Engineer: How does an antibody hold a surface where hydrophobic side chains lie among many acidic ones? That is the problem posed by this site, a helix and neighbouring strands on a NifU C-terminal domain-containing protein of the NIF FeS cluster assembly system, from candidate-phyla bacteria.

The target is: MAGKKTTNKKTDFLKLSIDDQVEAVHNALSDEVYPQLEMHGGGMEIMDIEGTDVLIRYYGACGHCPISESITLPFIEETLQKKVDSKIKVVIV

The starting Fv is: VH: QVQLQQPGAELVKPGASVRLSCKASGYTFTNYWIYWVRQRPGQGLQSIGGINTGSGNTNFNERFKTKATLTVDKSSSIAYLQLNSLTSEDSAVYYCTRGHEYLSPQRFDYWGQGTLVTVSA VL: DIQMTQTTSSLSASLGDRVTISCRASQDIIRFLNWYQQKPDGTVKLLIYYSHRLHSGVSSRFSGSGSGTDYSLTIKNLEQEDIATYFCQQSNRYPATFGGGTKLEIK

Computed backbone of the complex, before any changes:
Amino acid sequence: MAGKKTTNKKTDFLKLSIDDQVEAVHNALSDEVYPQLEMHGGGMEIMDIEGTDVLIRYYGACGHCPISESITLPFIEETLQKKVDSKIKVVIV
Amino acid sequence: QVQLQQPGAELVKPGASVRLSCKASGYTFTNYWIYWVRQRPGQGLQSIGGINTGSGNTNFNERFKTKATLTVDKSSSIAYLQLNSLTSEDSAVYYCTRGHEYLSPQRFDYWGQGTLVTVSA
Amino acid sequence: DIQMTQTTSSLSASLGDRVTISCRASQDIIRFLNWYQQKPDGTVKLLIYYSHRLHSGVSSRFSGSGSGTDYSLTIKNLEQEDIATYFCQQSNRYPATFGGGTKLEIK
């Protein structure tokens, strides 16, 4: 894993390569979001990143559940806004 | 600089097996899946399948599930495609290519030069 | 599987021209569409991903557009090095599938 310092967290997301952006998003989701989705029999995939829009697709139980739109999506978005970049929006595709 | 190195050619007999190699360099091998793509003479490209180089998990195009086996050697950064029960229909160029582990769409950003497999009696 | 169609199998153009290569999907692929260049020696490179985004190091002479089922690659100011076969590929659903290719020749 390429080393990334946390000394300048909020200003650099748009300057990252697509690979580094994906790794930042993935890492931010690893501690809480991925385990929560797995606990409920589902998961998510990162489909692409466009600007500060993070495009995702749910799979398993999460893909067809109304709870994923009203609770899980805000949870994912808030996690990324807190850990990665405050302007991130999560888009289900 | 990212490189995926493949041998140029393999000549094999019908009914035999062959194991094709793809040696990766210039990046962290376990951050990327390795995918394999076939191109028969005068035809387009056809996905065979891919392997997560960290976990060893595979994802196959159903058409190749019994024809092909995918493996990796993490310590040497080599991915392998084994083709079984070869017929003349398997004569093709076989490419390896990579896709980022955490990005679901199969975006193949770097390709090997391809190995020409010729199945001949 | 999603079928990808490139109805033009070969195309001739002059140096300096602008050409457009078309690609159609059998169903909506919501812009998960990539373009690849295969040189005569077999070398394959990614040009465009997500319908319109240039891969790192690719000339801005290449551009992509489209949505839904209809996509295109445009090459402007054609150069000798652009002699190649161009493939579209959808990445919306597994397995990835490719168009049949469009061979570009320079006259």

Analyst: All the complexes here are models, so structures and binding outcomes alike are predicted, not measured. H: and L: mark the heavy and light chains, numbered sequentially; unprefixed residues are the target's. Each mutant is compared with the parent, the best design so far, and succeeds it only by doing better.

Engineer: H:His100, in CDR-H3, lies against Asp19 and Glu23 of the helix and hydrogen-bonds to Glu23. Would H:His100Leu hurt the grip?

Analyst: No, predicted binding holds steady. Leucine rests on Asp19 and Val22, and H:Tyr32 settles against Asp19. The added packing probably offsets the lost hydrogen bond.

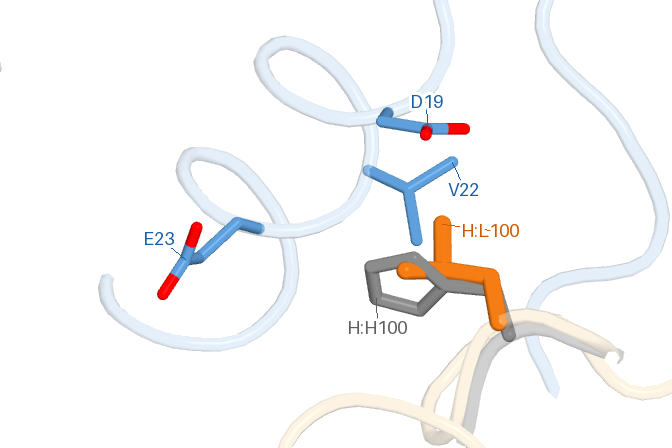
H:His100Leu near Asp19, Val22 and Glu23, with the old side chain gray, the new one orange and target residues blue. Each close-up shows one of several predicted models, with close polar atoms joined by dashes; the text counts only contacts that most of the models share.

Engineer: Were the binder to carry H:His100Gln at that same contact, how would it fare?

Analyst: Likely worse than the parent. The model cannot place this mutant reliably. Flexible, polar glutamine may supply neither histidine's fit nor leucine's hydrophobic surface.

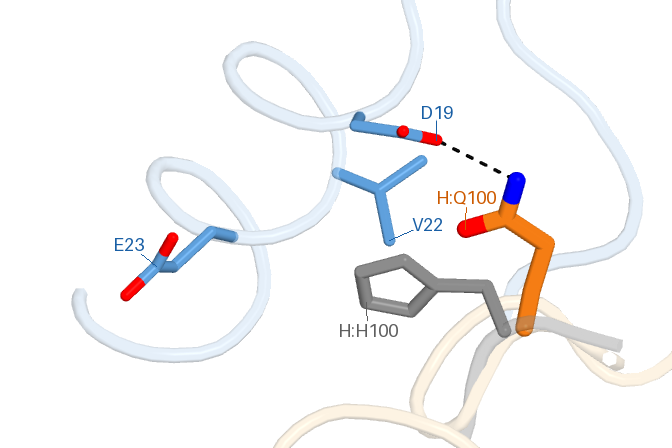
H:His100Gln with Asp19, Val22 and Glu23.

Engineer: H:Arg98 has no stable target contact, while L:Phe32 covers Met47 and Val93. Up, down or flat after H:Arg98Thr + L:Phe32Ser?

Analyst: Predicted sharply down, with no dependable pose. Serine gives up hydrophobic cover, and the arginine may support CDR-H3, so either replacement could be responsible.

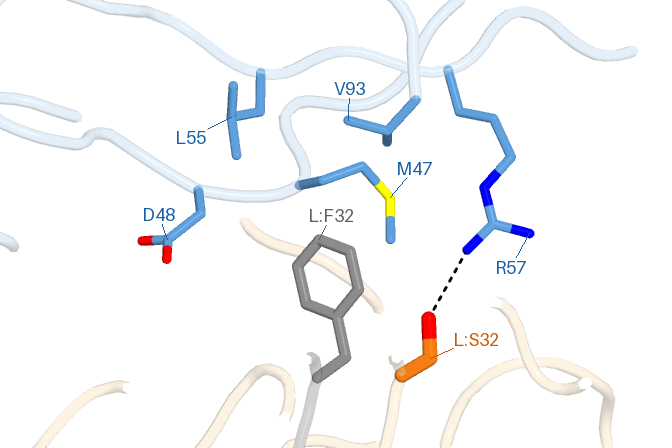
L:Phe32Ser with Met47 and Val93.

Engineer: Back at the histidine facing Asp19 and Glu23, is H:His100Ile a poorer binder than the parent?

Analyst: No, an equivalent one by prediction. Isoleucine meets Ile18, Asp19 and Val22, and H:Arg107 gains a salt bridge to Asp48. Again, packing seems to compensate for the hydrogen bond.

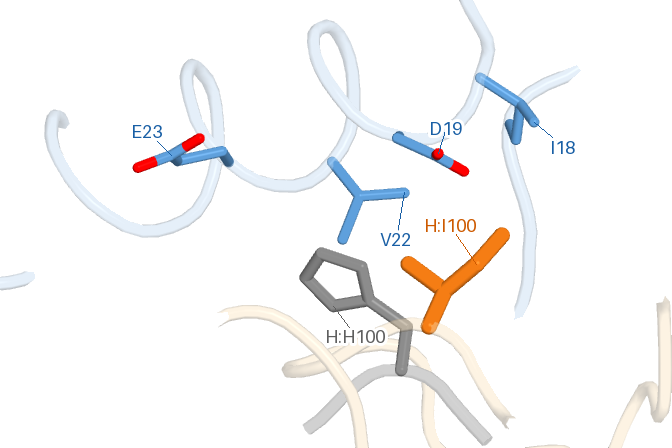
H:His100Ile with Ile18, Asp19, Val22 and Glu23.

Engineer: H:Asn31 in CDR-H1 only grazes Glu23, and H:Gly54 in CDR-H2 makes no lasting contact. What is the impact of H:Asn31Arg + H:Gly54Asp?

Analyst: Predicted binding strength increases, making this the parent. H:Arg31 forms a salt bridge with Glu23, H:Arg107 gains one with Asp48, and H:Asp54 stays uninvolved. A long cation beside the acidic helix is the plausible cause, though the replacements are not separated.

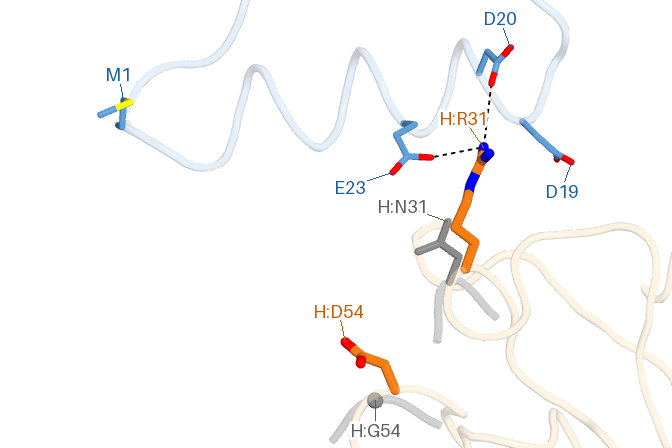
H:Asn31Arg + H:Gly54Asp with Asp19, Asp20 and Glu23.

Engineer: Consider H:Leu103Trp, where the CDR-H3 leucine sits on Val22 and Ile46. Does it raise, lower or preserve binding?

Analyst: It lowers predicted binding. Tryptophan keeps both partners and reaches Ile18 and Asp19, but despite gains elsewhere, H:Arg31 and H:Tyr102 lose Glu23, and H:Tyr32 loses its hydrogen bond to Asp19. The bulky ring probably displaces its neighbours from the helix.

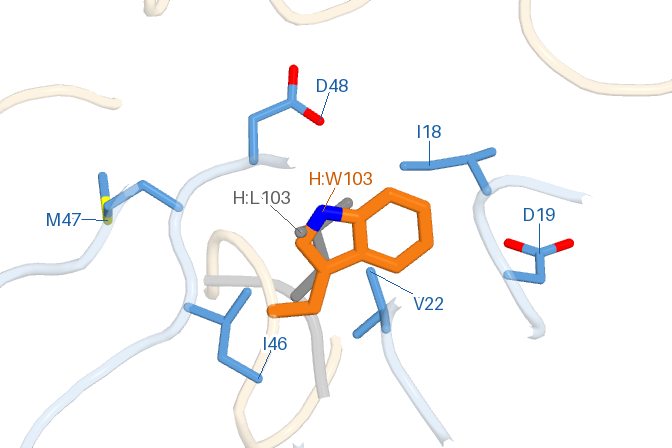
H:Leu103Trp with Ile18, Asp19, Val22 and Ile46.

Engineer: L:Ile30 touches Val93, and L:Arg53 hydrogen-bonds to the Ile49 backbone. Would L:Ile30Arg + L:Arg53Pro hurt the grip?

Analyst: Yes, predicted binding weakens greatly. L:Arg30 lands near the like-charged Arg57, while proline, unable to donate a hydrogen bond, just brushes Glu50. Both could contribute.

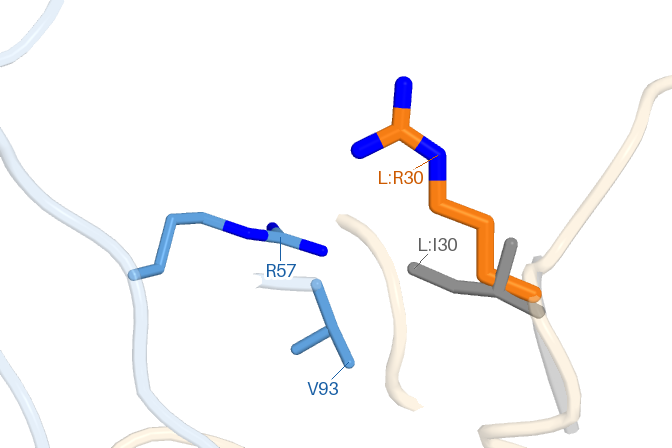
L:Ile30Arg with Arg57 and Val93.

Engineer: H:Tyr32 hydrogen-bonds to Asp19, and L:Tyr50 lies on Asp48 and Leu55. How would H:Tyr32Gln + L:Tyr50Ile fare?

Analyst: Likely on par with the parent. Glutamine has no steady partner, isoleucine keeps only Asp48, and the binder shifts, loosening H:Tyr102 and H:Ser104. New contacts, including a salt bridge from L:Arg31 to Asp48, may make up the difference.

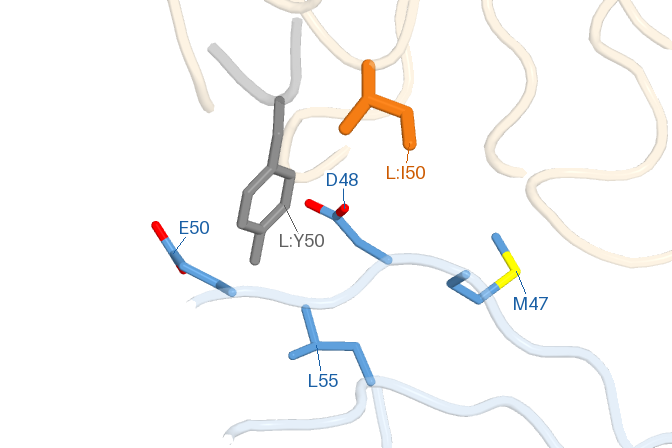
L:Tyr50Ile with Asp48, Glu50 and Leu55.

Engineer: H:Leu103 rests on Val22 and Ile46, and L:Arg93 sits close to the positive Arg57. Up, down or flat after H:Leu103Val + L:Arg93Lys?

Analyst: Far down, in the prediction. Valine retains both partners and lysine has none, but the pose moves, costing CDR-H3 contacts with Glu45, Met47 and Asp48. The shorter valine may seat the loop differently, although lysine's share is unknown.

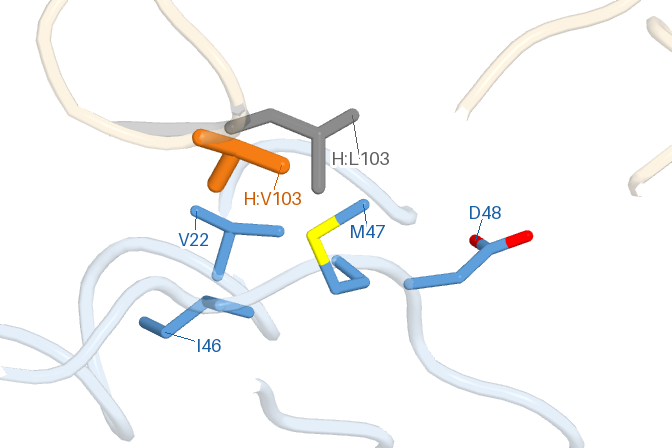
H:Leu103Val with Val22, Ile46, Met47 and Asp48.

Engineer: H:Ser104 touches and hydrogen-bonds to Glu45, while its backbone pairs with that of Ile46. Is H:Ser104Ala a poorer binder?

Analyst: No, it is predicted to be better, and becomes the parent. Alanine keeps the Glu45 packing and the backbone bond. Perhaps the hydroxyl's hydrogen bond does not repay the cost of shedding water.

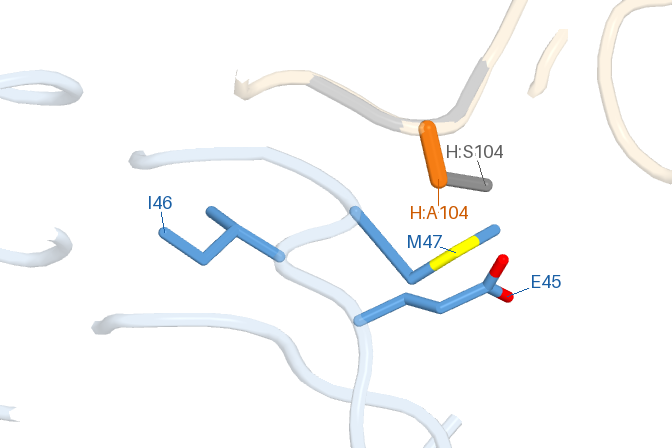
H:Ser104Ala with Glu45, Ile46 and Met47.

Engineer: H:Arg31 pairs with Glu23, and H:Pro105 lies on Met47. What does H:Arg31Gln + H:Pro105Met do to binding strength?

Analyst: Predicted strength decreases. Glutamine hardly reaches Glu23, methionine touches Met47 and Asp48, and H:Arg107 switches from Asp48 to Asp19. Losing the Glu23 salt bridge, proline's rigidity, or both could explain it.

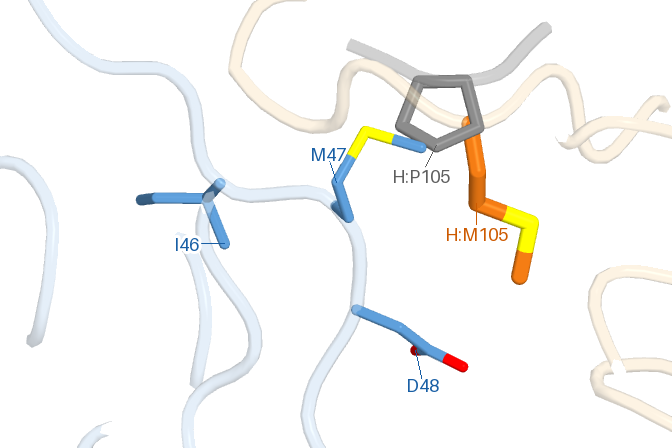
H:Pro105Met with Ile46, Met47 and Asp48.

Engineer: Consider L:Asn92Arg in CDR-L3, where asparagine hydrogen-bonds to Arg57 through backbone and side chain. Does it raise, lower or preserve binding?

Analyst: It lowers predicted binding steeply, and no convincing pose emerges. Presumably a hydrogen-bond acceptor gives way to a charge that repels Arg57.

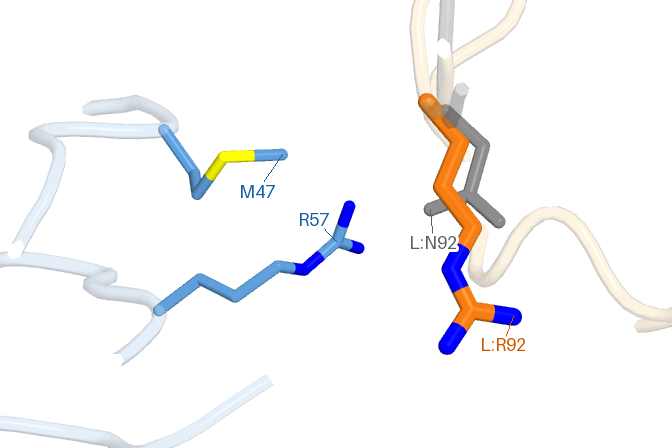
L:Asn92Arg laid onto the parent's pose, with Met47 and Arg57.

Engineer: Would H:Leu103Tyr, replacing the leucine on Val22 and Ile46, hurt the grip?

Analyst: Yes, it is expected to weaken binding. Tyrosine keeps those partners and hydrogen-bonds to Asp48, yet H:His100, H:Tyr102 and H:Ala104 lose packing on Asp19, Glu23 and Glu45, respectively. Like tryptophan, it seems too large for the loop's fit.

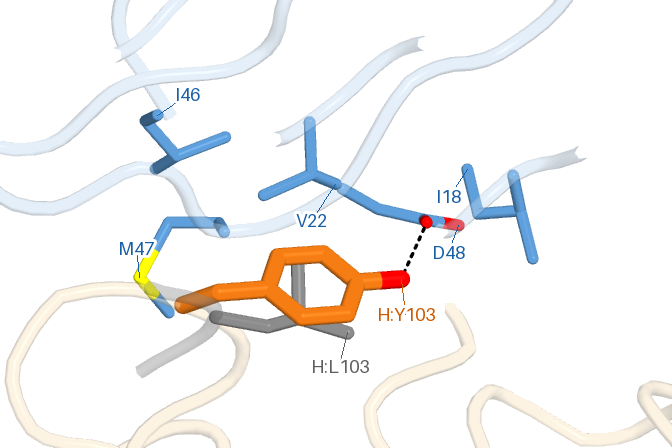
H:Leu103Tyr with Val22, Ile46 and Asp48.

Engineer: H:Ala104 lies against Glu45 and bonds to the Ile46 backbone; L:Phe32 covers Met47 and Val93. How would H:Ala104Asp + L:Phe32Tyr fare?

Analyst: Likely far worse than the parent, and its placement is uncertain. Aspartate would face the negative Glu45, and tyrosine would bring a hydroxyl to a hydrophobic patch. Their effects cannot be separated.

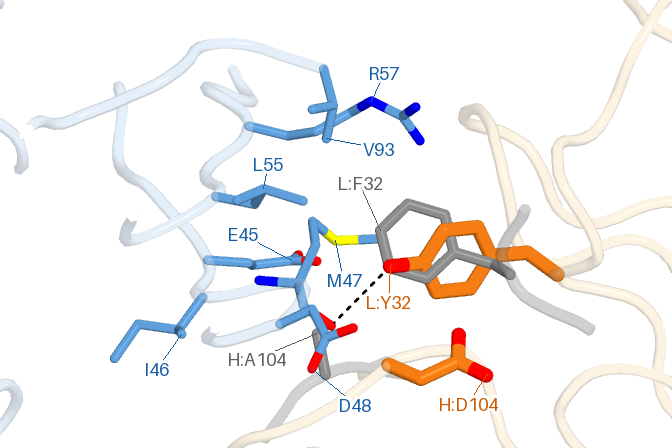
H:Ala104Asp + L:Phe32Tyr with Glu45, Ile46, Met47 and Val93.

Engineer: Take that phenylalanine on Met47 and Val93 alone. Up, down or flat after L:Phe32Ile?

Analyst: Predicted flat. Isoleucine holds Met47 but not Val93, and L:Tyr50 gains contact with Asp48. Hydrophobic cover of Met47 apparently suffices without a ring.

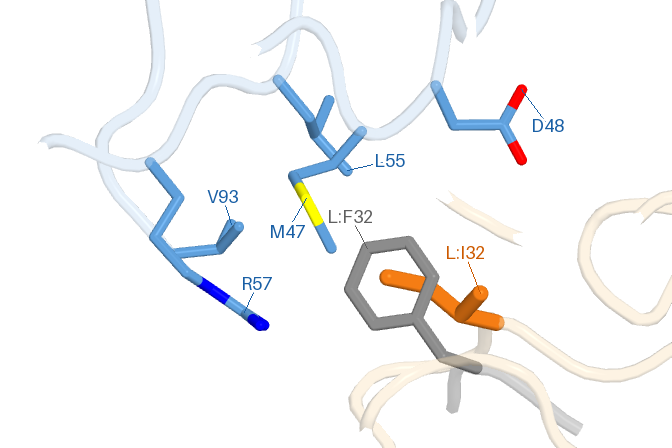
L:Phe32Ile with Met47 and Val93.

Engineer: H:His100 still touches Asp19 and hydrogen-bonds to Glu23. Is H:His100Leu a poorer binder than the present parent?

Analyst: No, it is predicted to be better, and is kept. Leucine again meets Asp19 and Val22. H:Tyr32 and H:Arg107 gain contacts with Asp19, while H:Tyr102 leaves Glu23. With H:Arg31 now engaging Glu23, histidine's bond may be expendable, which would explain why the same replacement is neutral in the starting design.

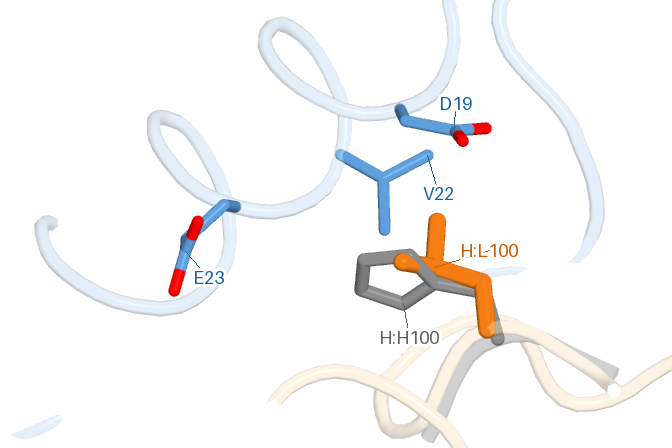
H:His100Leu with Asp19, Val22 and Glu23.

Engineer: Which design is best overall?

Analyst: The one carrying H:Asn31Arg + H:Gly54Asp + H:His100Leu + H:Ser104Ala. It is predicted to bind far better than the start, with a confidently modelled interface.

Its sequence is: VH: QVQLQQPGAELVKPGASVRLSCKASGYTFTRYWIYWVRQRPGQGLQSIGGINTDSGNTNFNERFKTKATLTVDKSSSIAYLQLNSLTSEDSAVYYCTRGLEYLAPQRFDYWGQGTLVTVSA VL: DIQMTQTTSSLSASLGDRVTISCRASQDIIRFLNWYQQKPDGTVKLLIYYSHRLHSGVSSRFSGSGSGTDYSLTIKNLEQEDIATYFCQQSNRYPATFGGGTKLEIK

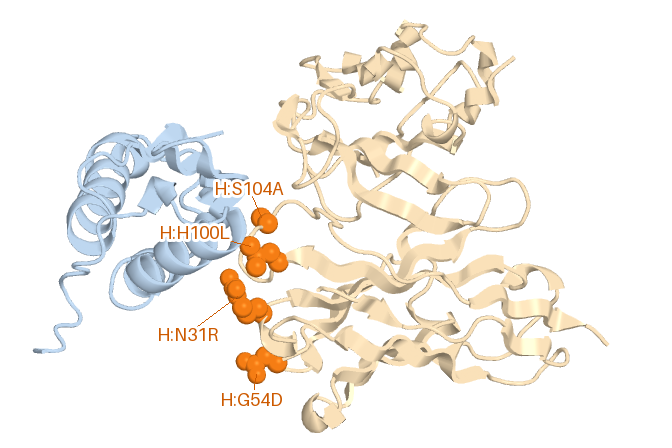
The final complex, with the target pale blue, the binder pale orange and side chains differing from the start as orange spheres.

Engineer: So what does this target want from a binder?

Analyst: The predictions favor a snug hydrophobic centre with matched charges around it. Leucines at H:100 and H:103 cover Val22, the latter also Ile46. A small alanine at H:104 keeps the backbone bond to Ile46. H:Pro105 and a hydrophobe at L:32, phenylalanine or isoleucine, cover Met47.

Around these, H:Arg31 pairs with Asp20 and Glu23, H:Arg107 with Asp19, and L:Arg53 with Asp48, while neutral L:Asn92 hydrogen-bonds to Arg57.

The predictions disfavor large aromatics at H:103, glutamine at H:100 and arginine at L:92. On evidence from paired replacements only, they also caution against valine at H:103, aspartate at H:104, arginine at L:30, proline at L:53 and hydroxyl-bearing side chains at L:32.